Nanobody design against a UPF0235 protein from Bauldia litoralis

How does a binder grip a surface rich in arginines, with an exposed aspartate among them and small nonpolar patches in between? Covering a charged or polar group strips away its water, a cost that a well-placed partner has to repay. That is the problem posed by this site on the UPF0235 protein SAMN02982931_00507 from Bauldia litoralis. All structures and binding effects here are computational predictions, not laboratory measurements.

Target sequence: MARCFRVETGAVTVAVRLTPKASRNAMDGVAALSDGRPVAVARVTTPPADGAANKALSLLLAKTFKVPKSAVSIVSGHTSRLKQVRIEGDPDALSEIIAAWPVLS

Starting nanobody: QVQLQESGGGLVQPGGSLRLSCAASGRTDNIDAMSWFRQAPGKEREFVATALVDDDWEFYADSVQGRFTVSRDNAKNTVYLQMNSLKPEDTAVYYCAITENDPYSDDIAYWGQGTQVTVSS

The two are predicted to dock like this:
Amino acid sequence: MARCFRVETGAVTVAVRLTPKASRNAMDGVAALSDGRPVAVARVTTPPADGAANKALSLLLAKTFKVPKSAVSIVSGHTSRLKQVRIEGDPDALSEIIAAWPVLS
Amino acid sequence: QVQLQESGGGLVQPGGSLRLSCAASGRTDNIDAMSWFRQAPGKEREFVATALVDDDWEFYADSVQGRFTVSRDNAKNTVYLQMNSLKPEDTAVYYCAITENDPYSDDIAYWGQGTQVTVSS
């Protein structure tokens, strides 16, 4: 499976599939979408309205990647369940965290 | 409603090249990604390549990586598939597909009619 992230100078950008209104906040793993793209699968409890799901996702990712909340920004897909999220930090360390995630079927 | 029209298919010898095009028309202002799939006789339709509309990020199936290149012209709402070093195993009907921006769905929203690619000696 191709990577769900792209390495940049001082950052990674992760393709994320976000499920709002879930029972809890969680990063589930990596899966392939219907269009074949690999994504990080995330769940948040908030509805998508007023950017609440985006804020919950940013907090979840900051905790997951062990970076400050300010290091996480949604760079595309603000109103879509399919998002690109930029995470500032050491790309090797960030990539290792993603590599440990389970591949979902 | 979005309509997709593929073109550029045909008969080619192994090792040859083809370039497929897919033009989107209608309501095209909500497209997230444009994709190529293919279906060989007796097989399930399989992913080939995807190009994101708002980013230079492309994804490829392992079987075509390094041989196929997906690209897009956002002004024309058109996606292309440059297929090089073609093999008989690439013989299939090639379909264009669209994913739309939606907070609740990541399913393929629209499919094209398909264009036949035949790689044979």
């Amino acid at each position: 499976m191709a990577r769900c992230f792209r390495v940049e100078t001082g950052a990674v950008t992760v393709a994320v599939r976000l499920t709002p209104k879930a029972s809890r906040n969680a990063m589930d793993g990596v899966a392939a979408l219907s269009d074949g793209r690999p994504v990080a699968v995330a769940r948040v409890t908030t509805p998508p309205a007023d950017g609440a799901a985006n804020k919950a996702l940013s907090l979840l990712l900051a905790k997951t990647f062990k970076v400050p909340k300010s290091a996480v920004s949604i760079v595309s897909g603000h109103t879509s369940r399919l998002k690109q999220v930029r995470i500032e930090g050491d790309p090797d360390a960030l990539s290792e965290i993603i590599a440990a995630w389970p591949v979902l079927s | 409603q979005v309509q997709l029209q593929e073109s550029g298919g045909g008969l080619v010898q192994p090792g040859g090249s083809l370039r497929l095009s897919c033009a989107a028309s209608g309501r095209t202002d909500n497209i997230d990604a444009m994709s190529w799939f293919r279906q060989a006789p007796g097989k399930e339709r399989e992913f080939v390549a995807t190009a994101l509309v708002d980013d230079d990020w492309e994804f490829y199936a392992d079987s075509v990586q390094g041989r196929f290149t997906v690209s897009r012209d956002n002004a024309k709402n058109t996606v292309y598939l440059q297929m090089n070093s073609l093999k008989p195993e690439d013989t299939a009907v090639y379909y264009c597909a669209i994913t739309e921006n939606d907070p609740y769905s990541d399913d393929i929203a629209y499919w094209g009619q398909g264009t036949q690619v035949t790689v044979s000696s």

Numbering is sequential along each chain and follows no antibody scheme. Every edit is to the binder, and each step is compared with the working design, the best one so far.

Step 1. Binder Ser35, in CDR1, only grazes target Asp35. What happens to binding if we go with serine 35 to methionine? Prediction: it gets much weaker. The variant has no reliable bound arrangement, perhaps because a long side chain crowds the space around the target's aspartate. We keep serine.

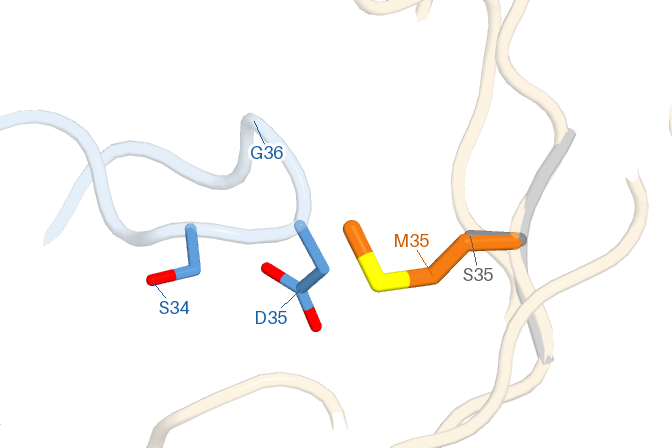
Serine 35 to methionine, laid onto the earlier pose near target Ser34, Asp35 and Gly36, with the old side chain gray, the new one orange and target residues blue. Only one of the repeated predictions is pictured each time, with dashes for its possible hydrogen bonds; the discussion ignores those that don't recur across predictions.

Step 2. In CDR3, binder Asp102 forms a backbone-to-backbone hydrogen bond with target Arg81. Is aspartate 102 to tyrosine likely to be harmful to binding? Prediction: yes, likely harmful. Tyrosine finds no lasting contact, and binder Tyr104 also loses its bond to target Arg81. Tyrosine has the same backbone atoms, so the side chain probably affects how the loop sits. Aspartate stays.

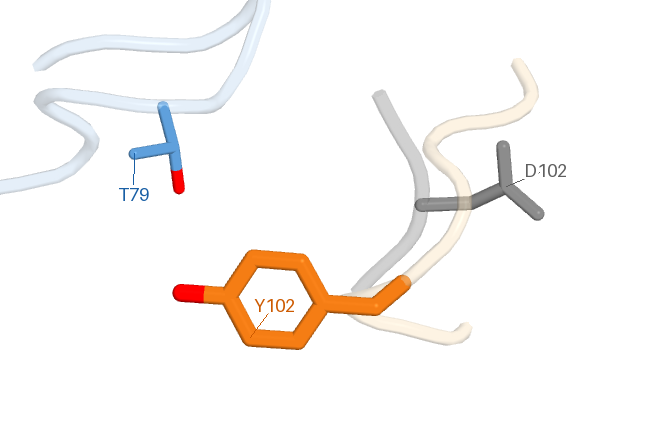
Aspartate 102 to tyrosine near target Thr79, with the old binder laid onto the new pose.

Step 3. Binder Trp57, in CDR2, lies across target Cys4, Phe5, Arg6, Thr13, Val14, Ala15 and Gln84. If the working design acquires tryptophan 57 to glutamine, which direction would binding move? Prediction: sharply downward, most likely. No convincing complex emerges. A flexible amide presumably cannot cover these strands as a broad, flat ring does, and we keep tryptophan.

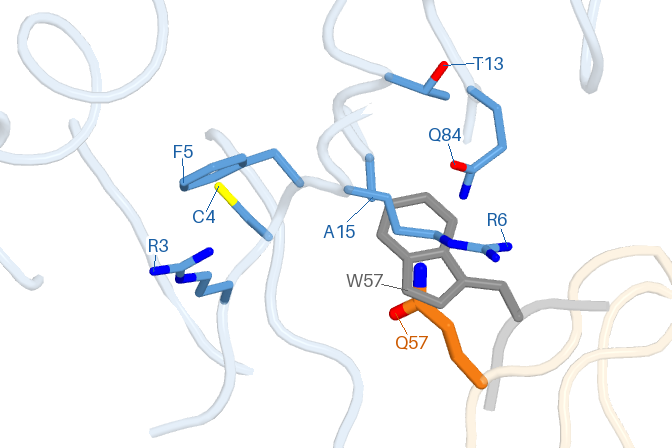
Tryptophan 57 to glutamine, with target Cys4, Phe5, Arg6, Thr13, Ala15 and Gln84.

Step 4. Binder Ala33, in CDR1, sits just within reach of target Asp35 and Arg37. What does alanine 33 to proline do to binding? Prediction: it gets much weaker, and the binder's placement becomes uncertain. Such faint contacts explain little, but proline restricts the backbone and may distort it beside binder Asp32, which pairs with target Arg37. Alanine remains.

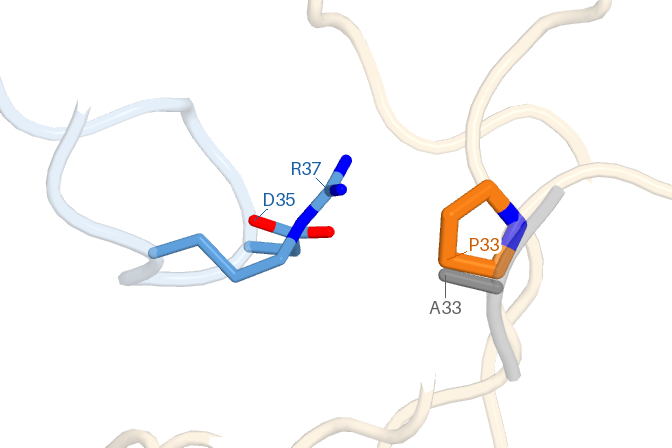
Alanine 33 to proline, with target Asp35 and Arg37.

Step 5. In CDR3, binder Asp106 forms salt bridges with target Arg17 and Arg81 and touches Leu82, while binder Ile108 rests on target Ser34 and Asp35. Are aspartate 106 to serine and isoleucine 108 to threonine together likely to be harmful? Prediction: yes, likely very harmful. No dependable docking remains. Charge pairing and nonpolar bulk go at once, so we cannot divide the blame. Both edits are dropped.

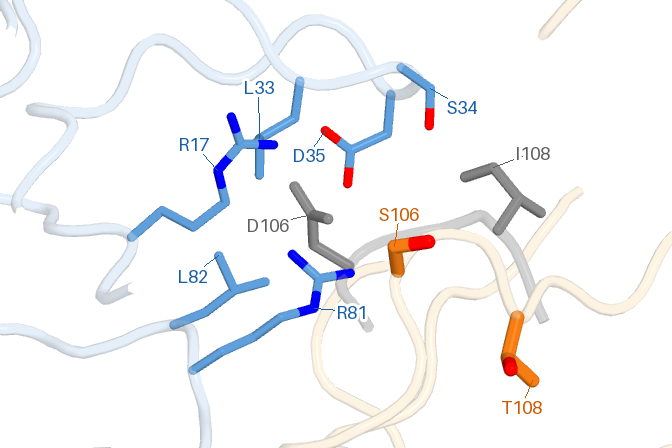
Aspartate 106 to serine and isoleucine 108 to threonine, with target Arg17, Ser34, Asp35, Arg81 and Leu82.

Step 6. In CDR3, binder Thr99 hydrogen-bonds to target Asp35, and binder Pro103 brushes target Pro20, Pro48 and Thr79 to Arg81. With threonine 99 to leucine and proline 103 to serine, which way would binding move? Prediction: downward, most likely. Leu99 touches the aspartate but cannot hydrogen-bond to it through its side chain. Ser103 gains a backbone bond to target Arg81 as binder Asp102 and Tyr104 lose theirs. Either edit could be responsible, and neither is kept.

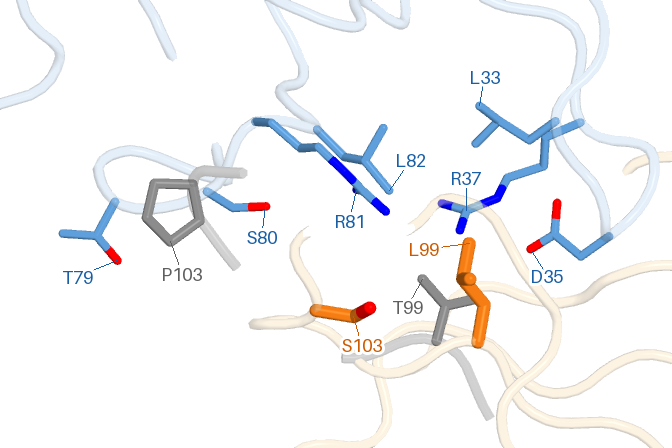
Threonine 99 to leucine and proline 103 to serine, with target Asp35, Thr79, Ser80 and Arg81.

Step 7. Binder Asn101, in CDR3, leans on target Ser80. What happens to binding if we go with asparagine 101 to glutamine? Prediction: it improves. Glutamine keeps that contact, and binder Asp32 now reaches target Leu82. The longer amide may let the loops settle more snugly, though the contacts say little about why. Gln101 joins the working design.

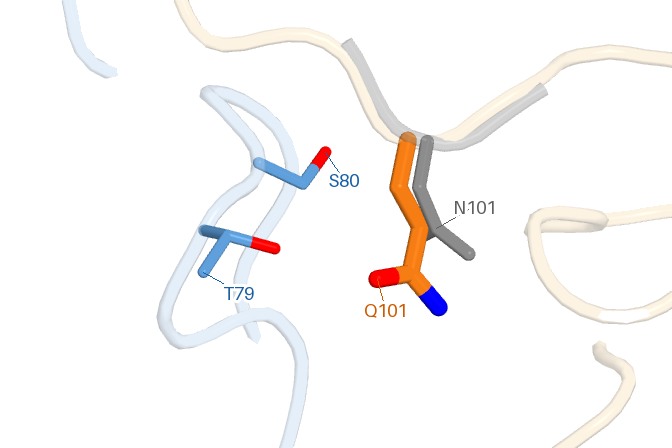
Asparagine 101 to glutamine, with target Thr79 and Ser80.

Step 8. Binder Pro103 now rests against target Pro48. Is proline 103 to tyrosine likely to be harmful to binding? Prediction: no, likely beneficial. Tyrosine nestles against target Pro20, Pro48, Thr79, Ser80, Arg81 and Lys83, and hydrogen-bonds to Asn54, Lys83 and the backbone of His78. A ring with a polar tip seems well suited to a recess lined with both prolines and polar groups. We carry Tyr103 forward.

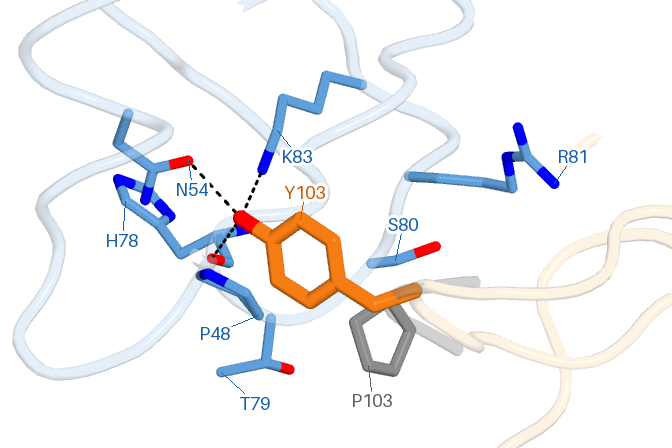
Proline 103 to tyrosine, with target Pro48, Asn54, His78, Thr79, Ser80, Arg81 and Lys83.

Step 9. Binder Asp106 still bridges target Arg17 and Arg81. If the working design acquires aspartate 106 to valine, where would binding go? Prediction: far downward, most likely. Valine touches target Arg17, Leu33 and Leu82, but the salt bridges vanish. Nonpolar contact apparently cannot repay leaving these arginines without their partner, so aspartate stays.

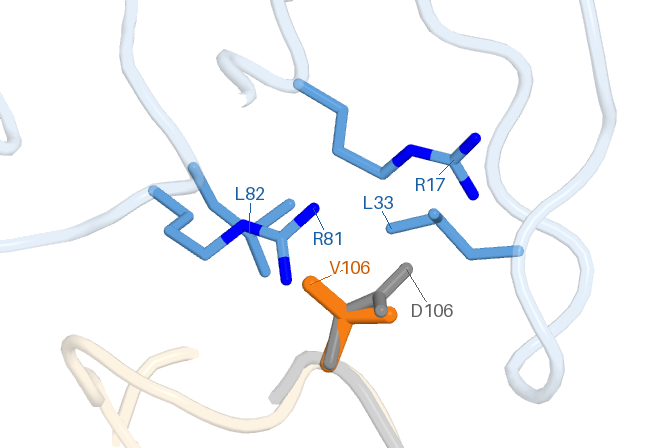
Aspartate 106 to valine, with target Arg17, Leu33, Arg81 and Leu82.

Step 10. Binder Thr50, in CDR2, presses on target Asp35 and hydrogen-bonds to its backbone. What happens to binding with threonine 50 to alanine? Prediction: it gets much weaker. Alanine touches target Arg37 instead. Without the hydroxyl, a covered backbone group is probably left unpaired. We keep threonine.

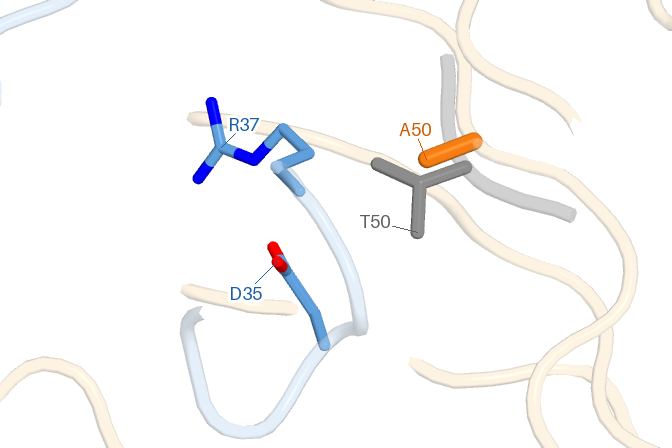
Threonine 50 to alanine, with target Asp35 and Arg37.

Step 11. Binder Asp55, in CDR2, forms a salt bridge with target Arg6 and touches Gln84. Is aspartate 55 to asparagine likely to be harmful? Prediction: no, likely neutral. Asparagine hydrogen-bonds to target Gln84, and binder Glu58 gains a backbone bond to target Arg6. These may offset the lost charge pair. The working design is unchanged.

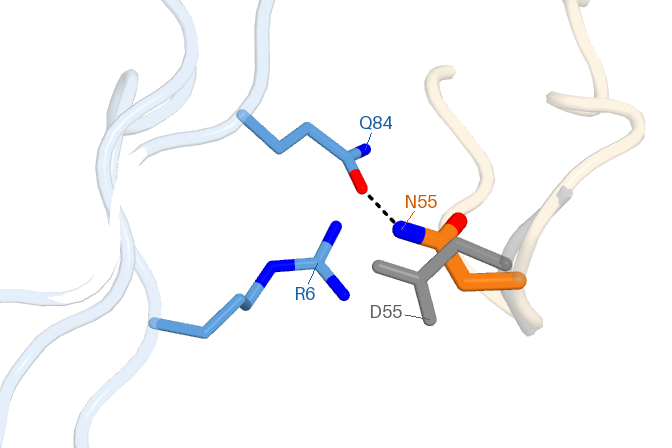
Aspartate 55 to asparagine, with target Arg6 and Gln84.

Step 12. Binder Phe59, in CDR2, covers target Arg37 and Pro38, while binder Tyr103 fills its recess. Given phenylalanine 59 to tyrosine and tyrosine 103 to glutamine, which direction would binding move? Prediction: downward, most likely. Tyr59 keeps the same partners, but Gln103 retains only target Pro48 and Thr79 and loses the hydrogen bonds. That points toward position 103 without isolating it. Neither edit is kept.

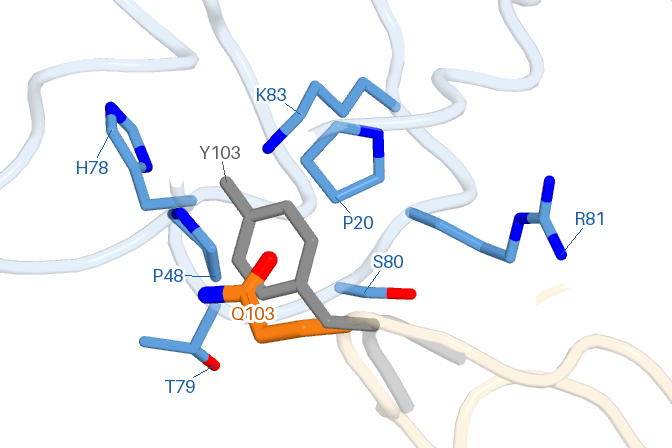
Tyrosine 103 to glutamine, with target Pro20, Pro48, His78, Thr79 and Lys83.

Step 13. Binder Asp56, in CDR2, hardly meets target Arg6. What happens to binding if we go with aspartate 56 to tyrosine? Prediction: nothing really; it is roughly unchanged. The new bond to target Arg6 comes from the backbone, so the ring probably faces solvent. Aspartate remains.

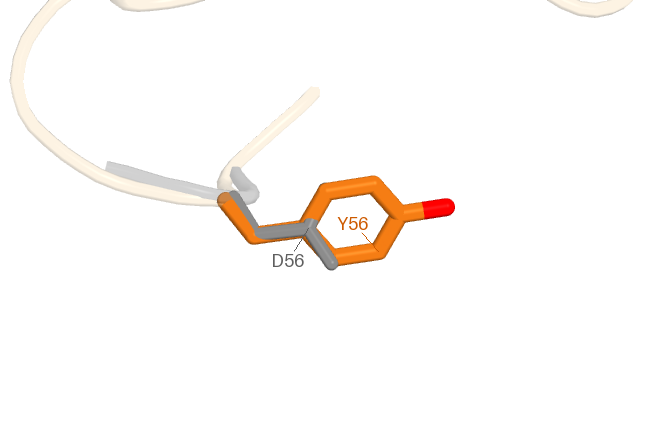
Aspartate 56 to tyrosine, with no target residue close enough to be drawn.

Step 14. Binder Asp54, in CDR2, skims target Ser76, and binder Asp102 now makes backbone bonds to target Ser80 and Arg81. Are aspartate 54 to glutamine and aspartate 102 to phenylalanine likely to be harmful? Prediction: yes, likely very harmful. Neither new residue holds a stable contact. The lost backbone bonds recall step 2, although this pair cannot separate the causes. Both edits are dropped.

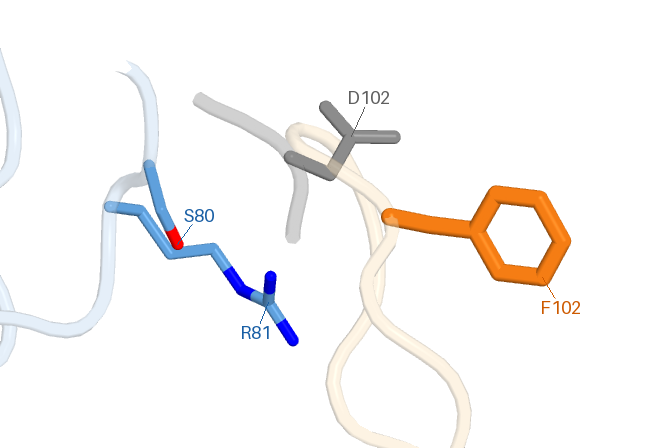
Aspartate 102 to phenylalanine, with target Ser80 and Arg81.

Step 15. Binder Gln101 touches target Ser80, and binder Asp106 pairs with target Arg17 and Arg81. If the working design acquires glutamine 101 to threonine and aspartate 106 to methionine, which way would binding move? Prediction: steeply downward, most likely. Threonine loses touch with the target, and methionine meets target Arg17, Leu33 and Leu82 without salt bridges. As in step 9, the missing charge could be enough, but threonine may contribute. We keep neither.

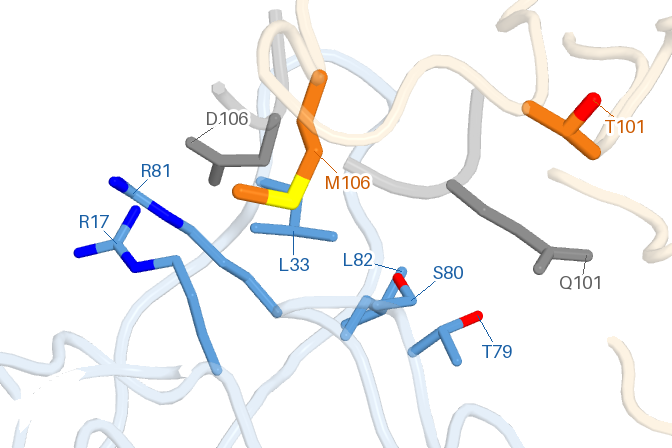
Glutamine 101 to threonine and aspartate 106 to methionine, with target Arg17, Leu33, Ser80, Arg81 and Leu82.

Step 16. Binder Asp54 lies at the fringe of target Ser76, and binder Asp55 pairs with target Arg6. What happens to binding with aspartate 54 to histidine and aspartate 55 to asparagine? Prediction: it improves. His54 settles against target Ser76, and Asn55 hydrogen-bonds to target Gln84. Asparagine alone was neutral in step 11, so the gain probably comes from histidine, alone or in combination with it. Both enter the working design.

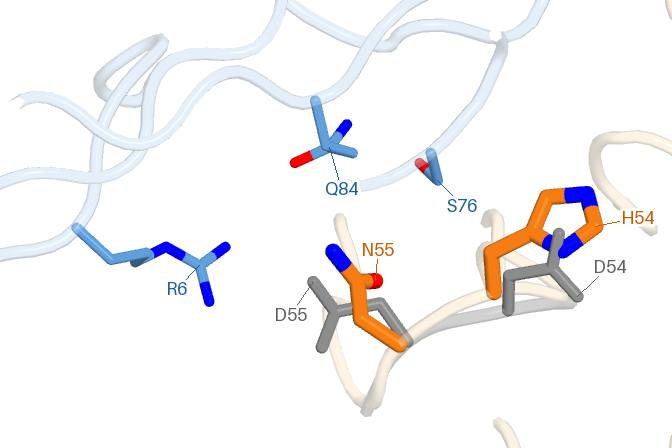
Aspartate 54 to histidine and aspartate 55 to asparagine, with target Arg6, Ser76 and Gln84.

Step 17. Binder Asp102 still holds target Ser80 and Arg81 through its backbone. Is aspartate 102 to phenylalanine, by itself, likely to be harmful? Prediction: yes, likely very harmful. Phenylalanine only grazes those residues, and binder Tyr103 and Tyr104 lose bonds to target His78 and Arg81, respectively. As with tyrosine here, a bulky uncharged ring seems to unsettle the loop. Aspartate stays.

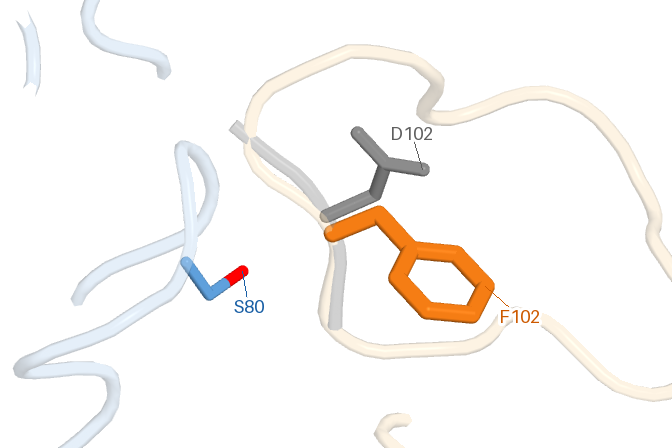
Aspartate 102 to phenylalanine, with target Ser80.

Step 18. Binder Tyr103 lies against target Pro20 and Pro48 and bonds to Asn54, His78 and Lys83. With tyrosine 103 to leucine, which direction would binding move? Prediction: downward, most likely. Leucine keeps only a contact with target Thr79. Nonpolar bulk alone apparently cannot replace the ring's reach and its hydroxyl, so we keep tyrosine.

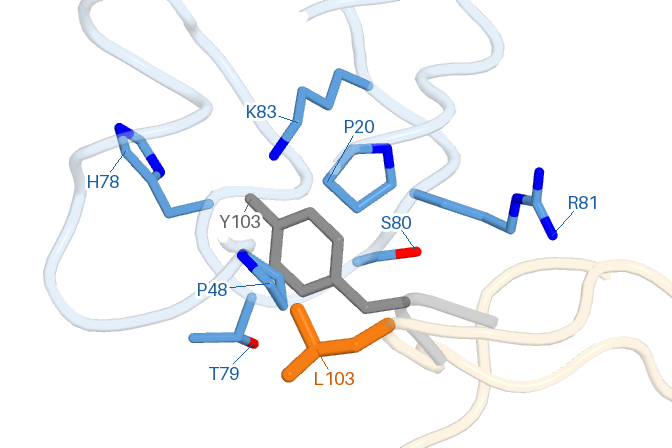
Tyrosine 103 to leucine, with target Pro20, Pro48, His78, Thr79 and Lys83.

Step 19. Binder Asn55 hydrogen-bonds to target Gln84. What happens to binding if we go with asparagine 55 to serine? Prediction: it is roughly unchanged. Serine keeps the bond, and binder Asp56 pairs with target Arg6. Binder His54 leaves target Ser76, so that contact may not fully explain step 16. Asparagine stays.

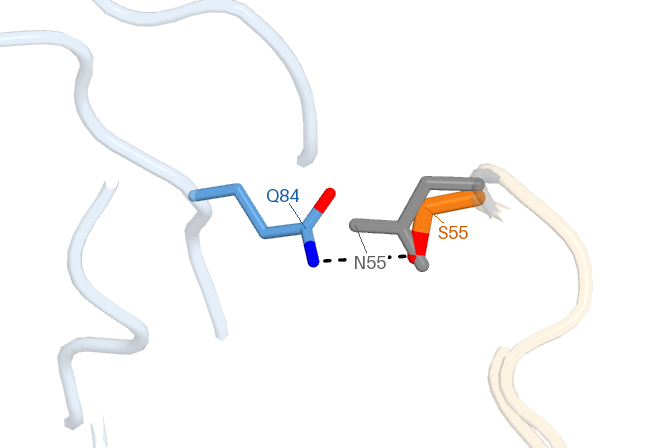
Asparagine 55 to serine, with target Gln84.

The best design overall comes from step 16 and carries His54, Asn55, Gln101 and Tyr103. Its modelled interface is confident, and it is predicted to bind far better than the starting nanobody.

Final nanobody: QVQLQESGGGLVQPGGSLRLSCAASGRTDNIDAMSWFRQAPGKEREFVATALVHNDWEFYADSVQGRFTVSRDNAKNTVYLQMNSLKPEDTAVYYCAITEQDYYSDDIAYWGQGTQVTVSS

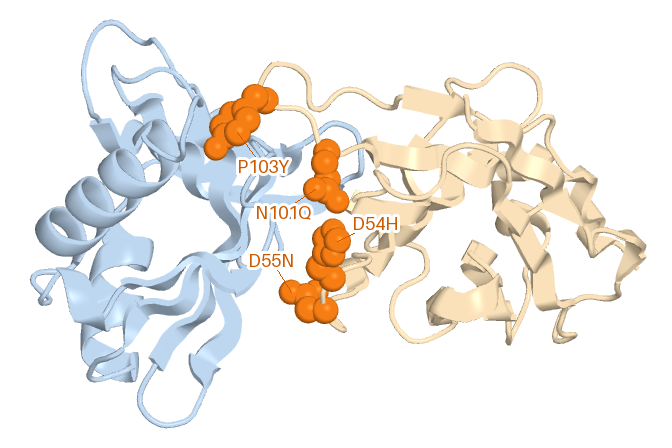
The whole final complex, with the target pale blue, the binder pale orange and the side chains that differ from the start as orange spheres.

So what does this target want? The predictions favor an interface carried by a few well-matched side chains. Binder position 106 needs a negative charge for target Arg17 and Arg81. Position 57 needs a broad ring across the target's strands, and position 103 does best with tyrosine, which offers both a ring and a hydroxyl. Around target Asp35, the binder's Thr50 hydroxyl appears important. Binder Thr99 and Ile108 also meet that aspartate, though neither was edited alone.

The predictions also favor aspartate at binder position 102, apparently to keep CDR3 aligned with the target's backbone, along with glutamine at 101 and histidine at 54 beside asparagine at 55. Position 55 accepts several small polar residues and 56 tolerates tyrosine, so not every salt bridge or nearby charge matters equally. The changes to avoid are a long side chain at binder position 35, proline at 33, aromatic rings at 102, and uncharged replacements at 106.